Target, a DUF2479 domain-containing protein: MRVRGDNAPSNAFSLEEQPNKPGVALVRFYENAEPFEEKRDELTISGWVYDEYHLELNMYDGLSEDILGNYAGYLAQAKLHEAEGKTIPSLQQQVADLETDKAALTEKVTSLEGQVTDTQMALCDVYEQIVAVTSTTGGA

Starting nanobody, numbered sequentially along the chain: DVQLVESGGGLVQPGGSLRLSCAASESTLRYYNMAWYRQGPGEQRELVAVILPPGTTYYADSVKGRFTISRDNAKNMVYLLMSNLRPEDTAVYYCNRLGITPWGQGTQVTVSS

Modelled complex:
Amino acid sequence: MRVRGDNAPSNAFSLEEQPNKPGVALVRFYENAEPFEEKRDELTISGWVYDEYHLELNMYDGLSEDILGNYAGYLAQAKLHEAEGKTIPSLQQQVADLETDKAALTEKVTSLEGQVTDTQMALCDVYEQIVAVTSTTGGA
Amino acid sequence: DVQLVESGGGLVQPGGSLRLSCAASESTLRYYNMAWYRQGPGEQRELVAVILPPGTTYYADSVKGRFTISRDNAKNMVYLLMSNLRPEDTAVYYCNRLGITPWGQGTQVTVSS
């Protein structure tokens, strides 16, 4: 995907362990970096435009060296991953998966709302019992 | 899709210097991640140096401080300046887009007394 940034990529790829997926690296590949300049209302906006691709890979010692040693193979895999994500059937599958997830989450929210309601009713019942006991013992 | 042509190899004595050149027939090299590789007799092709479009460079440990990769955008050329050459630097040298493009014929560098 063609992206813009303030600076050119400082490496041919970058590697970052994802905080929410332990042991999984997000690898970004950078290709075809060009400077750009755009004039907009008296303001000049400048930076770099480049192709960026992604892979998620298992983290291990020497991963960075392996990627550099077979850069073309990993880049091709990243490009294929992007192309697969853009097909109409793939987008339809993603929509279907998200709709399934939404339905599951909605059901869980409904269940939790029911549990909260049940708990609130139980607390009201306990409160009424406390009030009744303290009133019959002389309101003391 | 880009055809790259290597040149500038030759026979040189240990401690000598050579400058290799990389030219493209149809495309500007200016925007590419460009690299030099080498392959010695009976060995696998190995990465030697990389230059990125903004000019950032990377070198294999075996050549750090002795080799310099550079780019001349006006001439559309990539160079590898090799200094203090050793017999183990004897190889066919190739330029490439980090393995993405077809390999050229390369240029032979022979370091021998």

All structures and binding outcomes here were predicted by computer, not measured.

## Variant 1: Y32E

For predicted binding, Y32E was severely detrimental. The binder's Y32, in CDR1, had only grazed target N32, and the glutamate variant could not be placed reliably. So slight a contact did not explain the loss; the ring may have supported its own loop.

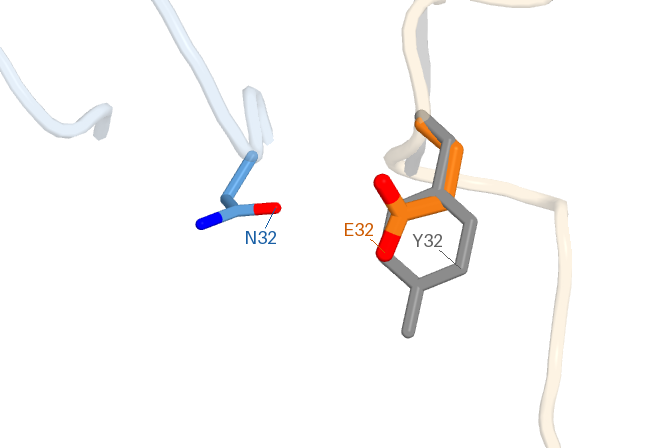
Y32E near target N32, overlaid on the earlier pose, with the old side chain gray, the new one orange and target residues blue. In every panel, a dashed line is a polar contact in that particular model; the discussion ignores those that don't recur across predictions.

## Variant 2: T56K

Computationally, the T56K binder compared very unfavorably with the working design, still the starting sequence. T56 in CDR2 had brushed target S10, while lysine left the binding mode uncertain. A long, charged side chain may have fitted this spot poorly.

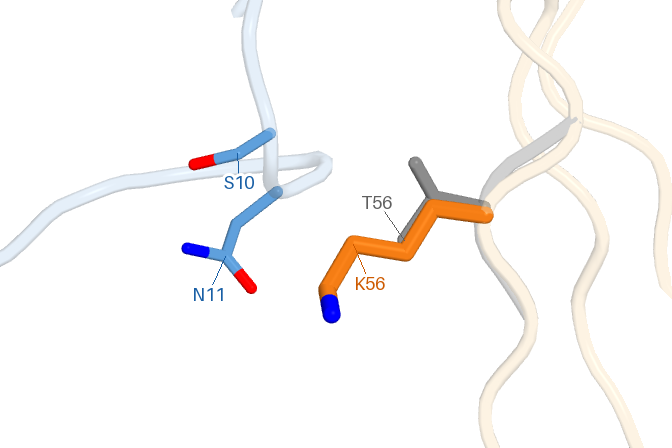
T56K near target S10 and N11, overlaid on the earlier pose.

## Variant 3: N33S

Carrying N33S, the binder formed a far weaker predicted interaction. Its CDR1 residue N33 had hydrogen-bonded to target E31 and the backbone of target Y30, both in a strand. No dependable complex emerged with serine, whose shorter side chain probably could not bridge those partners as the amide had.

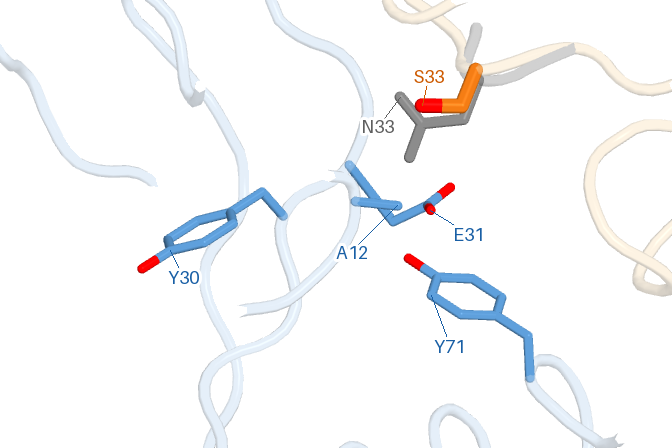
N33S near target Y30 and E31, overlaid on the earlier pose.

## Variant 4: Y58M

With Y58M, predicted binding improved. Y58 in CDR2 had rested against target L68, whereas methionine just reached target N11, and the binder's L52 gained contact with target S10. The slimmer, flexible side chain may have let CDR2 settle closer to that target loop. This variant became the working design.

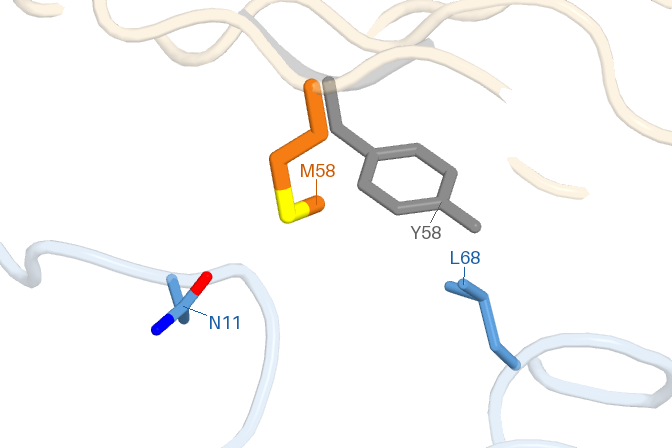
Y58M with target N11 and L68.

## Variant 5: I100R

The substitution I100R brought a large impairment in modelled binding. I100 in CDR3 had lain against A72 and L75 on a target helix, and the arginine variant had no trustworthy placement. A charged group was probably ill suited to this nonpolar patch.

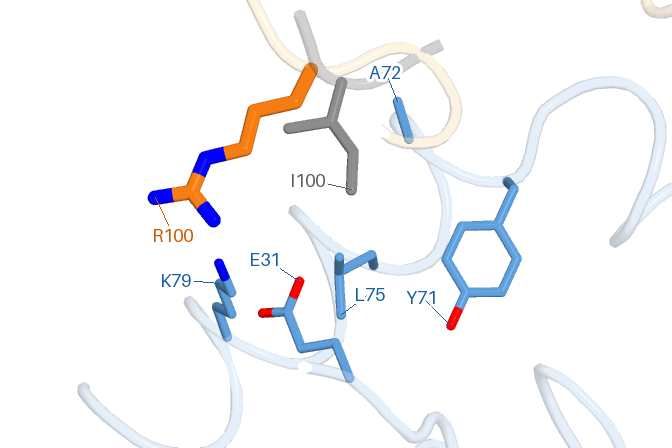
I100R with target Y71, A72 and L75.

## Variant 6: I100F

The I100F variant was predicted to bind much worse. Phenylalanine kept the position nonpolar, yet isoleucine's fit against target A72 and L75 gave way to an uncertain pose. Hydrophobicity alone appeared insufficient, and the broad ring may have been too bulky.

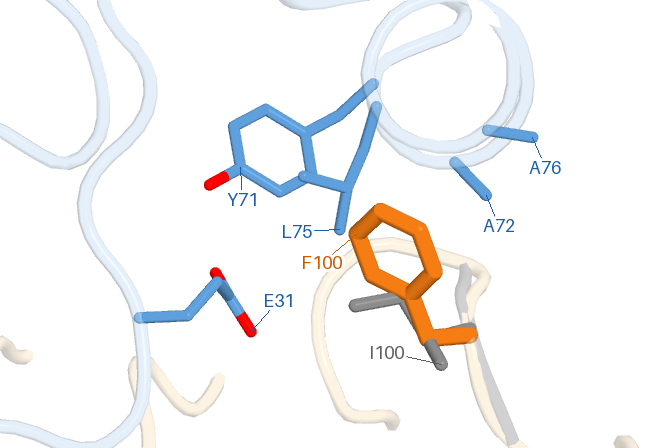
I100F near target Y71, A72 and L75, overlaid on the earlier pose.

## Variant 7: L52V

As far as predicted binding went, L52V was detrimental. L52 in CDR2 had spanned target S10, N11 and A12. Valine kept N11 and A12 but lost S10, which the binder's T56 engaged instead. Leucine's extra reach seemed to cover this loop better.

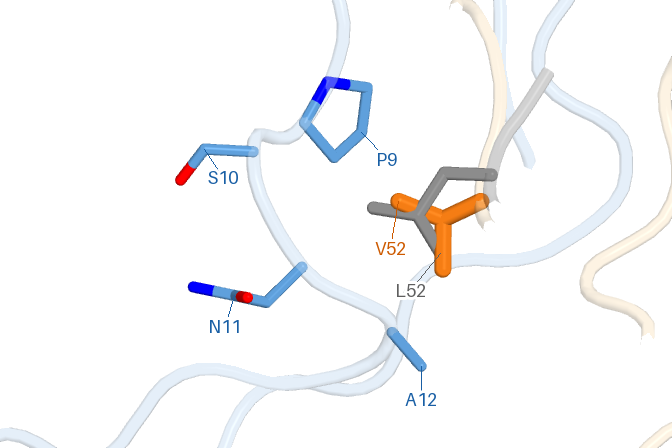
L52V with target S10, N11 and A12.

## Variant 8: T56V

In the calculations, T56V bound far less favorably than the working design. Valine nearly matches threonine in shape, yet the light touch on target S10 was replaced by an unresolved binding mode. Since lysine had also fared badly, the threonine hydroxyl may have mattered, though no hydrogen bond to the target accounted for this.

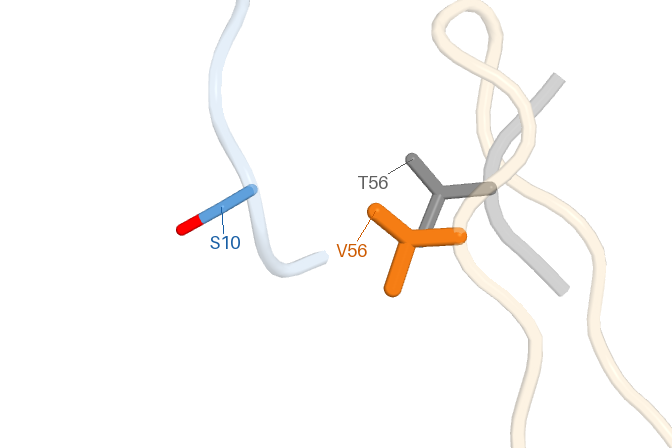
T56V with target S10.

## Variant 9: I100L

With I100L, the modelled interaction was much weaker than that of the working design. Leucine has isoleucine's size but branches farther from the backbone, and it gave no reliable counterpart to the contacts with target A72 and L75. Together with arginine and phenylalanine, this suggested a need for isoleucine's particular shape.

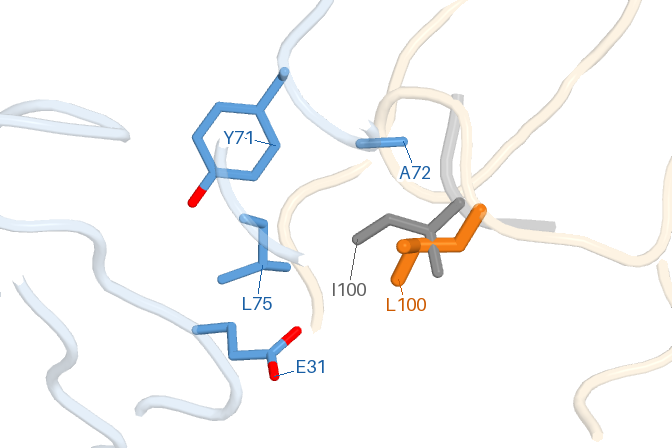
I100L with target Y71, A72 and L75.

## Variant 10: Y31L

Predicted binding deteriorated sharply with Y31L. The binder's Y31, in CDR1, had lain along target N32, A33 and E34, with a backbone-to-backbone hydrogen bond to A33. The leucine variant could not be positioned with confidence. A branched, wholly nonpolar side chain may have suited this largely polar stretch poorly.

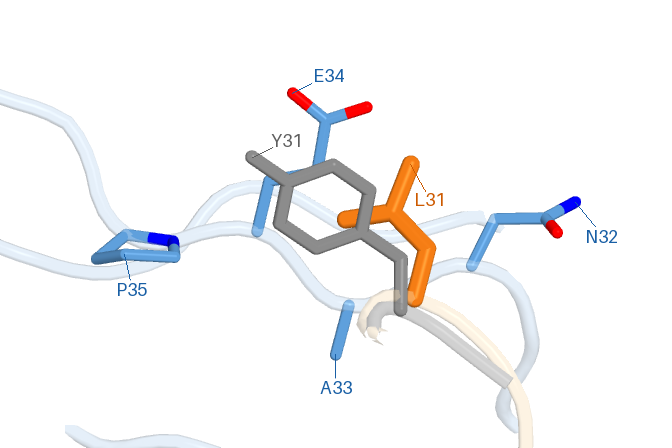
Y31L near target N32, A33 and E34, overlaid on the earlier pose.

## Variant 11: Y31G

Changing the binder by Y31G impaired computed binding. Glycine kept the backbone hydrogen bond to target A33 and added one to target N32, but gave up tyrosine's side-chain packing. Nearby, binder R30 formed a salt bridge with target E34, binder Y32 settled against target N32, and binder N33 met target A12, while binder R97 lost its hydrogen bond to target N32. The gains apparently did not make up for the missing side chain.

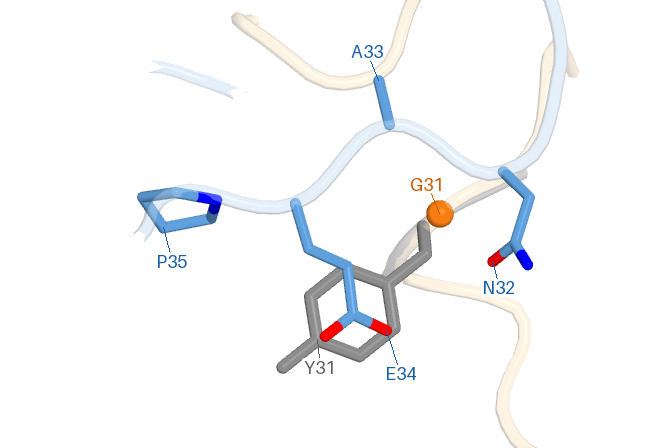
Y31G with target N32, A33 and E34.

## Variant 12: G99Y

The G99Y variant was expected to bind far worse. G99 in CDR3 had made only marginal contact with target A72, and tyrosine left no convincing pose. The ring may have crowded the target helix, or the loop may have needed glycine's backbone freedom.

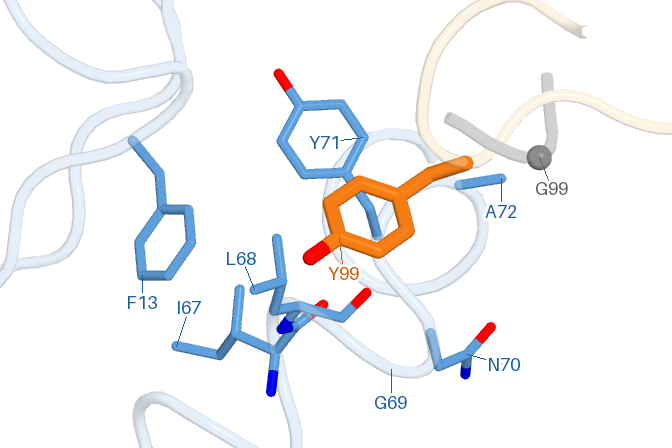
G99Y near target L68, Y71 and A72, overlaid on the earlier pose.

## Variant 13: Y32W

Y32W was highly detrimental to predicted binding. The binder's tyrosine had scarcely met target N32, and the tryptophan complex was too uncertain to interpret. With both glutamate and a larger aromatic poorly tolerated, tyrosine's own fit within the binder plausibly mattered, though the target contacts could not show this.

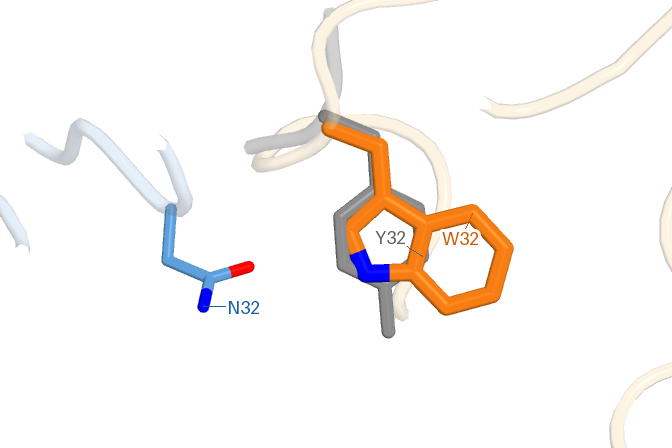
Y32W with target N32.

## Variant 14: P53Q

Computationally, the P53Q binder fell far short of the working design. P53 in CDR2 had sat against target A33, and no well-defined placement was found with glutamine. Removing the proline ring may have both loosened the loop and spoiled a compact nonpolar contact.

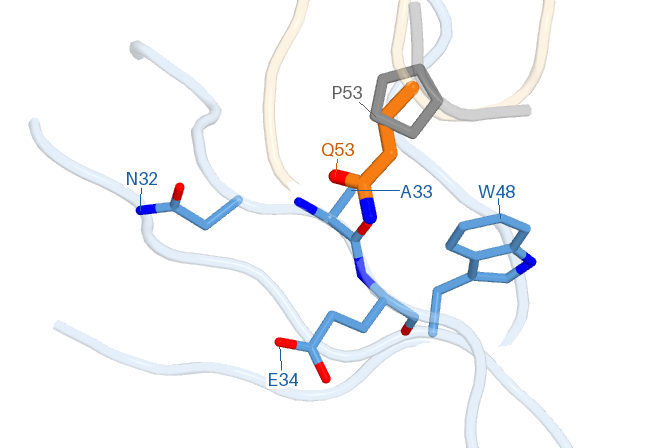
P53Q near target A33 and W48, overlaid on the earlier pose.

## Variant 15: N33F

Carrying N33F, the binder had a much weaker computed interaction, with no dependable pose. The phenylalanine side chain could not reproduce asparagine's hydrogen bonds to target E31 and the backbone of target Y30. Alongside the serine result, this pointed to a need for a polar group of suitable reach.

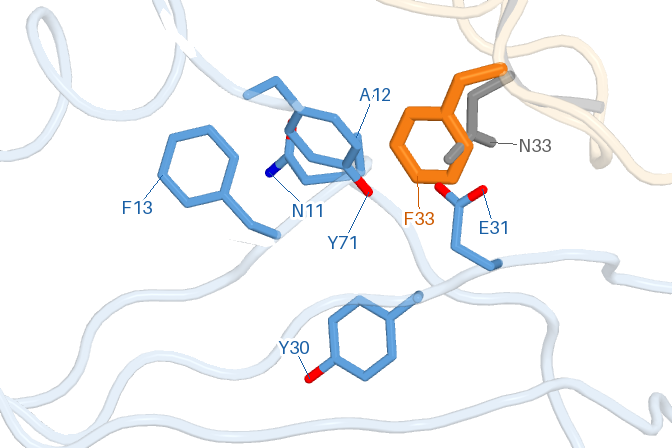
N33F near target Y30 and E31, overlaid on the earlier pose.

## Variant 16: L98G

For L98G, modelled binding deteriorated greatly. L98 in CDR3 had leaned on Y71 of the target helix, whereas the glycine variant's position was left in doubt. Deleting the side chain probably removed important hydrophobic contact and may have made the loop floppier.

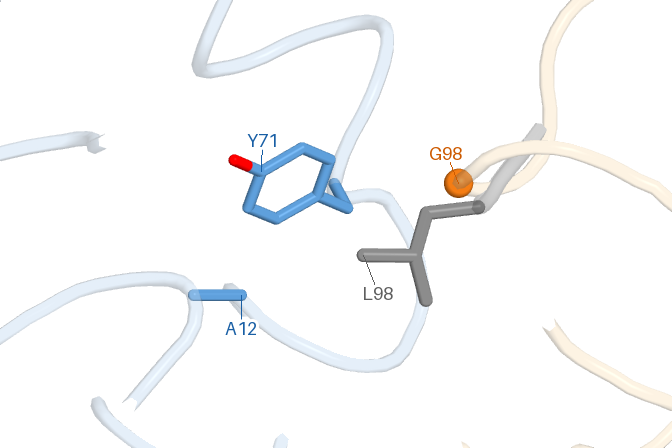
L98G near target A12 and Y71, overlaid on the earlier pose.

## Variant 17: Y31K

The substitution Y31K enhanced predicted binding. Lysine kept tyrosine's contacts with target N32 and E34 and the backbone hydrogen bond to target A33, though it no longer packed against A33. Binder R97 lost its hydrogen bond to target N32, suggesting that bond was dispensable.

Like tyrosine, and unlike leucine or glycine, lysine offers a long side chain with a polar tip. Its charge may also have complemented target E34, although no salt bridge appeared. Y31K joined Y58M in the working design.

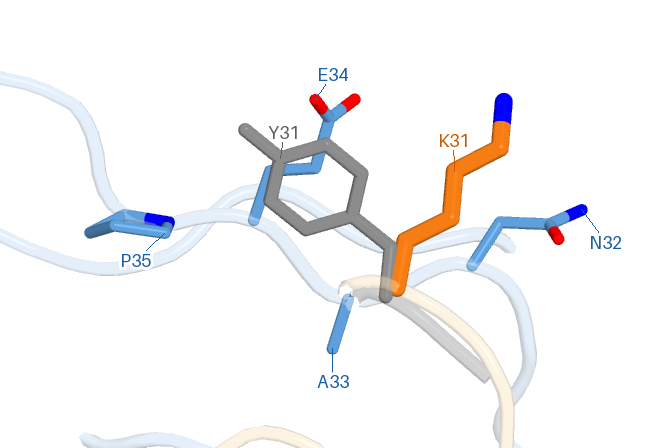
Y31K with target N32, A33 and E34.

## Variant 18: P54K

The P54K variant was predicted to bind worse than the working design. Lysine at this CDR2 position touched target A8 and W48, just as proline had, so the contacts did not explain the decline. Lost loop rigidity, or a charge beside nonpolar residues, may have contributed.

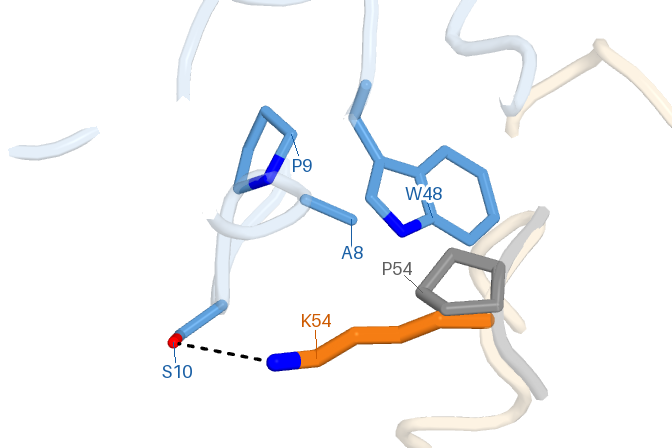
P54K with target A8 and W48.

## The resulting design

The best design overall carried Y31K/Y58M. It was predicted to bind far better than the starting nanobody, with moderate confidence in the modelled interface.

Final sequence: DVQLVESGGGLVQPGGSLRLSCAASESTLRKYNMAWYRQGPGEQRELVAVILPPGTTMYADSVKGRFTISRDNAKNMVYLLMSNLRPEDTAVYYCNRLGITPWGQGTQVTVSS

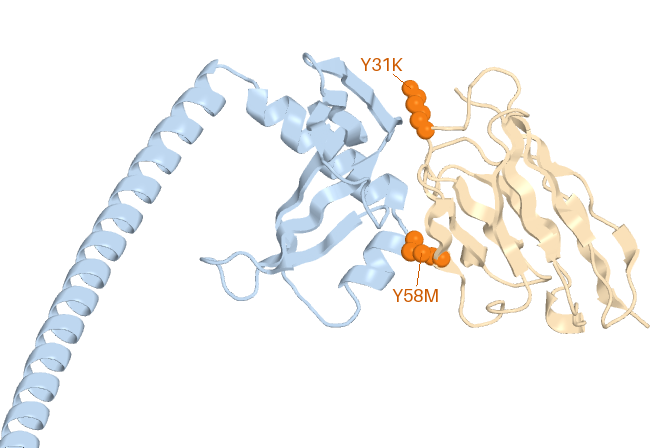
The final complex, with the target pale blue, the binder pale orange and the side chains changed from the start as orange spheres.

## What this target wants

Along target residues 30–34, the predictions favored polar recognition. Binder position 31 did best with lysine, lying along target N32 and E34 and bonding through its backbone to target A33. Position 33 favored asparagine, for its hydrogen bonds to target Y30 and E31. Binder R97 kept a salt bridge to target E31, but was never varied.

On the target helix, the predictions favored closely fitted aliphatic side chains: binder L98 against Y71, and binder I100 against Y71, A72 and L75, with glycine between them. The framework residue L47, also untested, covered target L68.

In CDR2, they favored leucine at 52 across target S10–A12, prolines at 53 and 54 against target A33 and A8/W48 respectively, and methionine over tyrosine at 58.

The predictions argued against shortening binder L52 or L98, replacing the prolines, adding bulk at 99, and putting leucine or glycine at 31. They also discouraged assuming that similar residues are interchangeable or that lightly contacting ones are free to change: I100L and every substitution tried at binder Y32 and T56 carried a large predicted cost.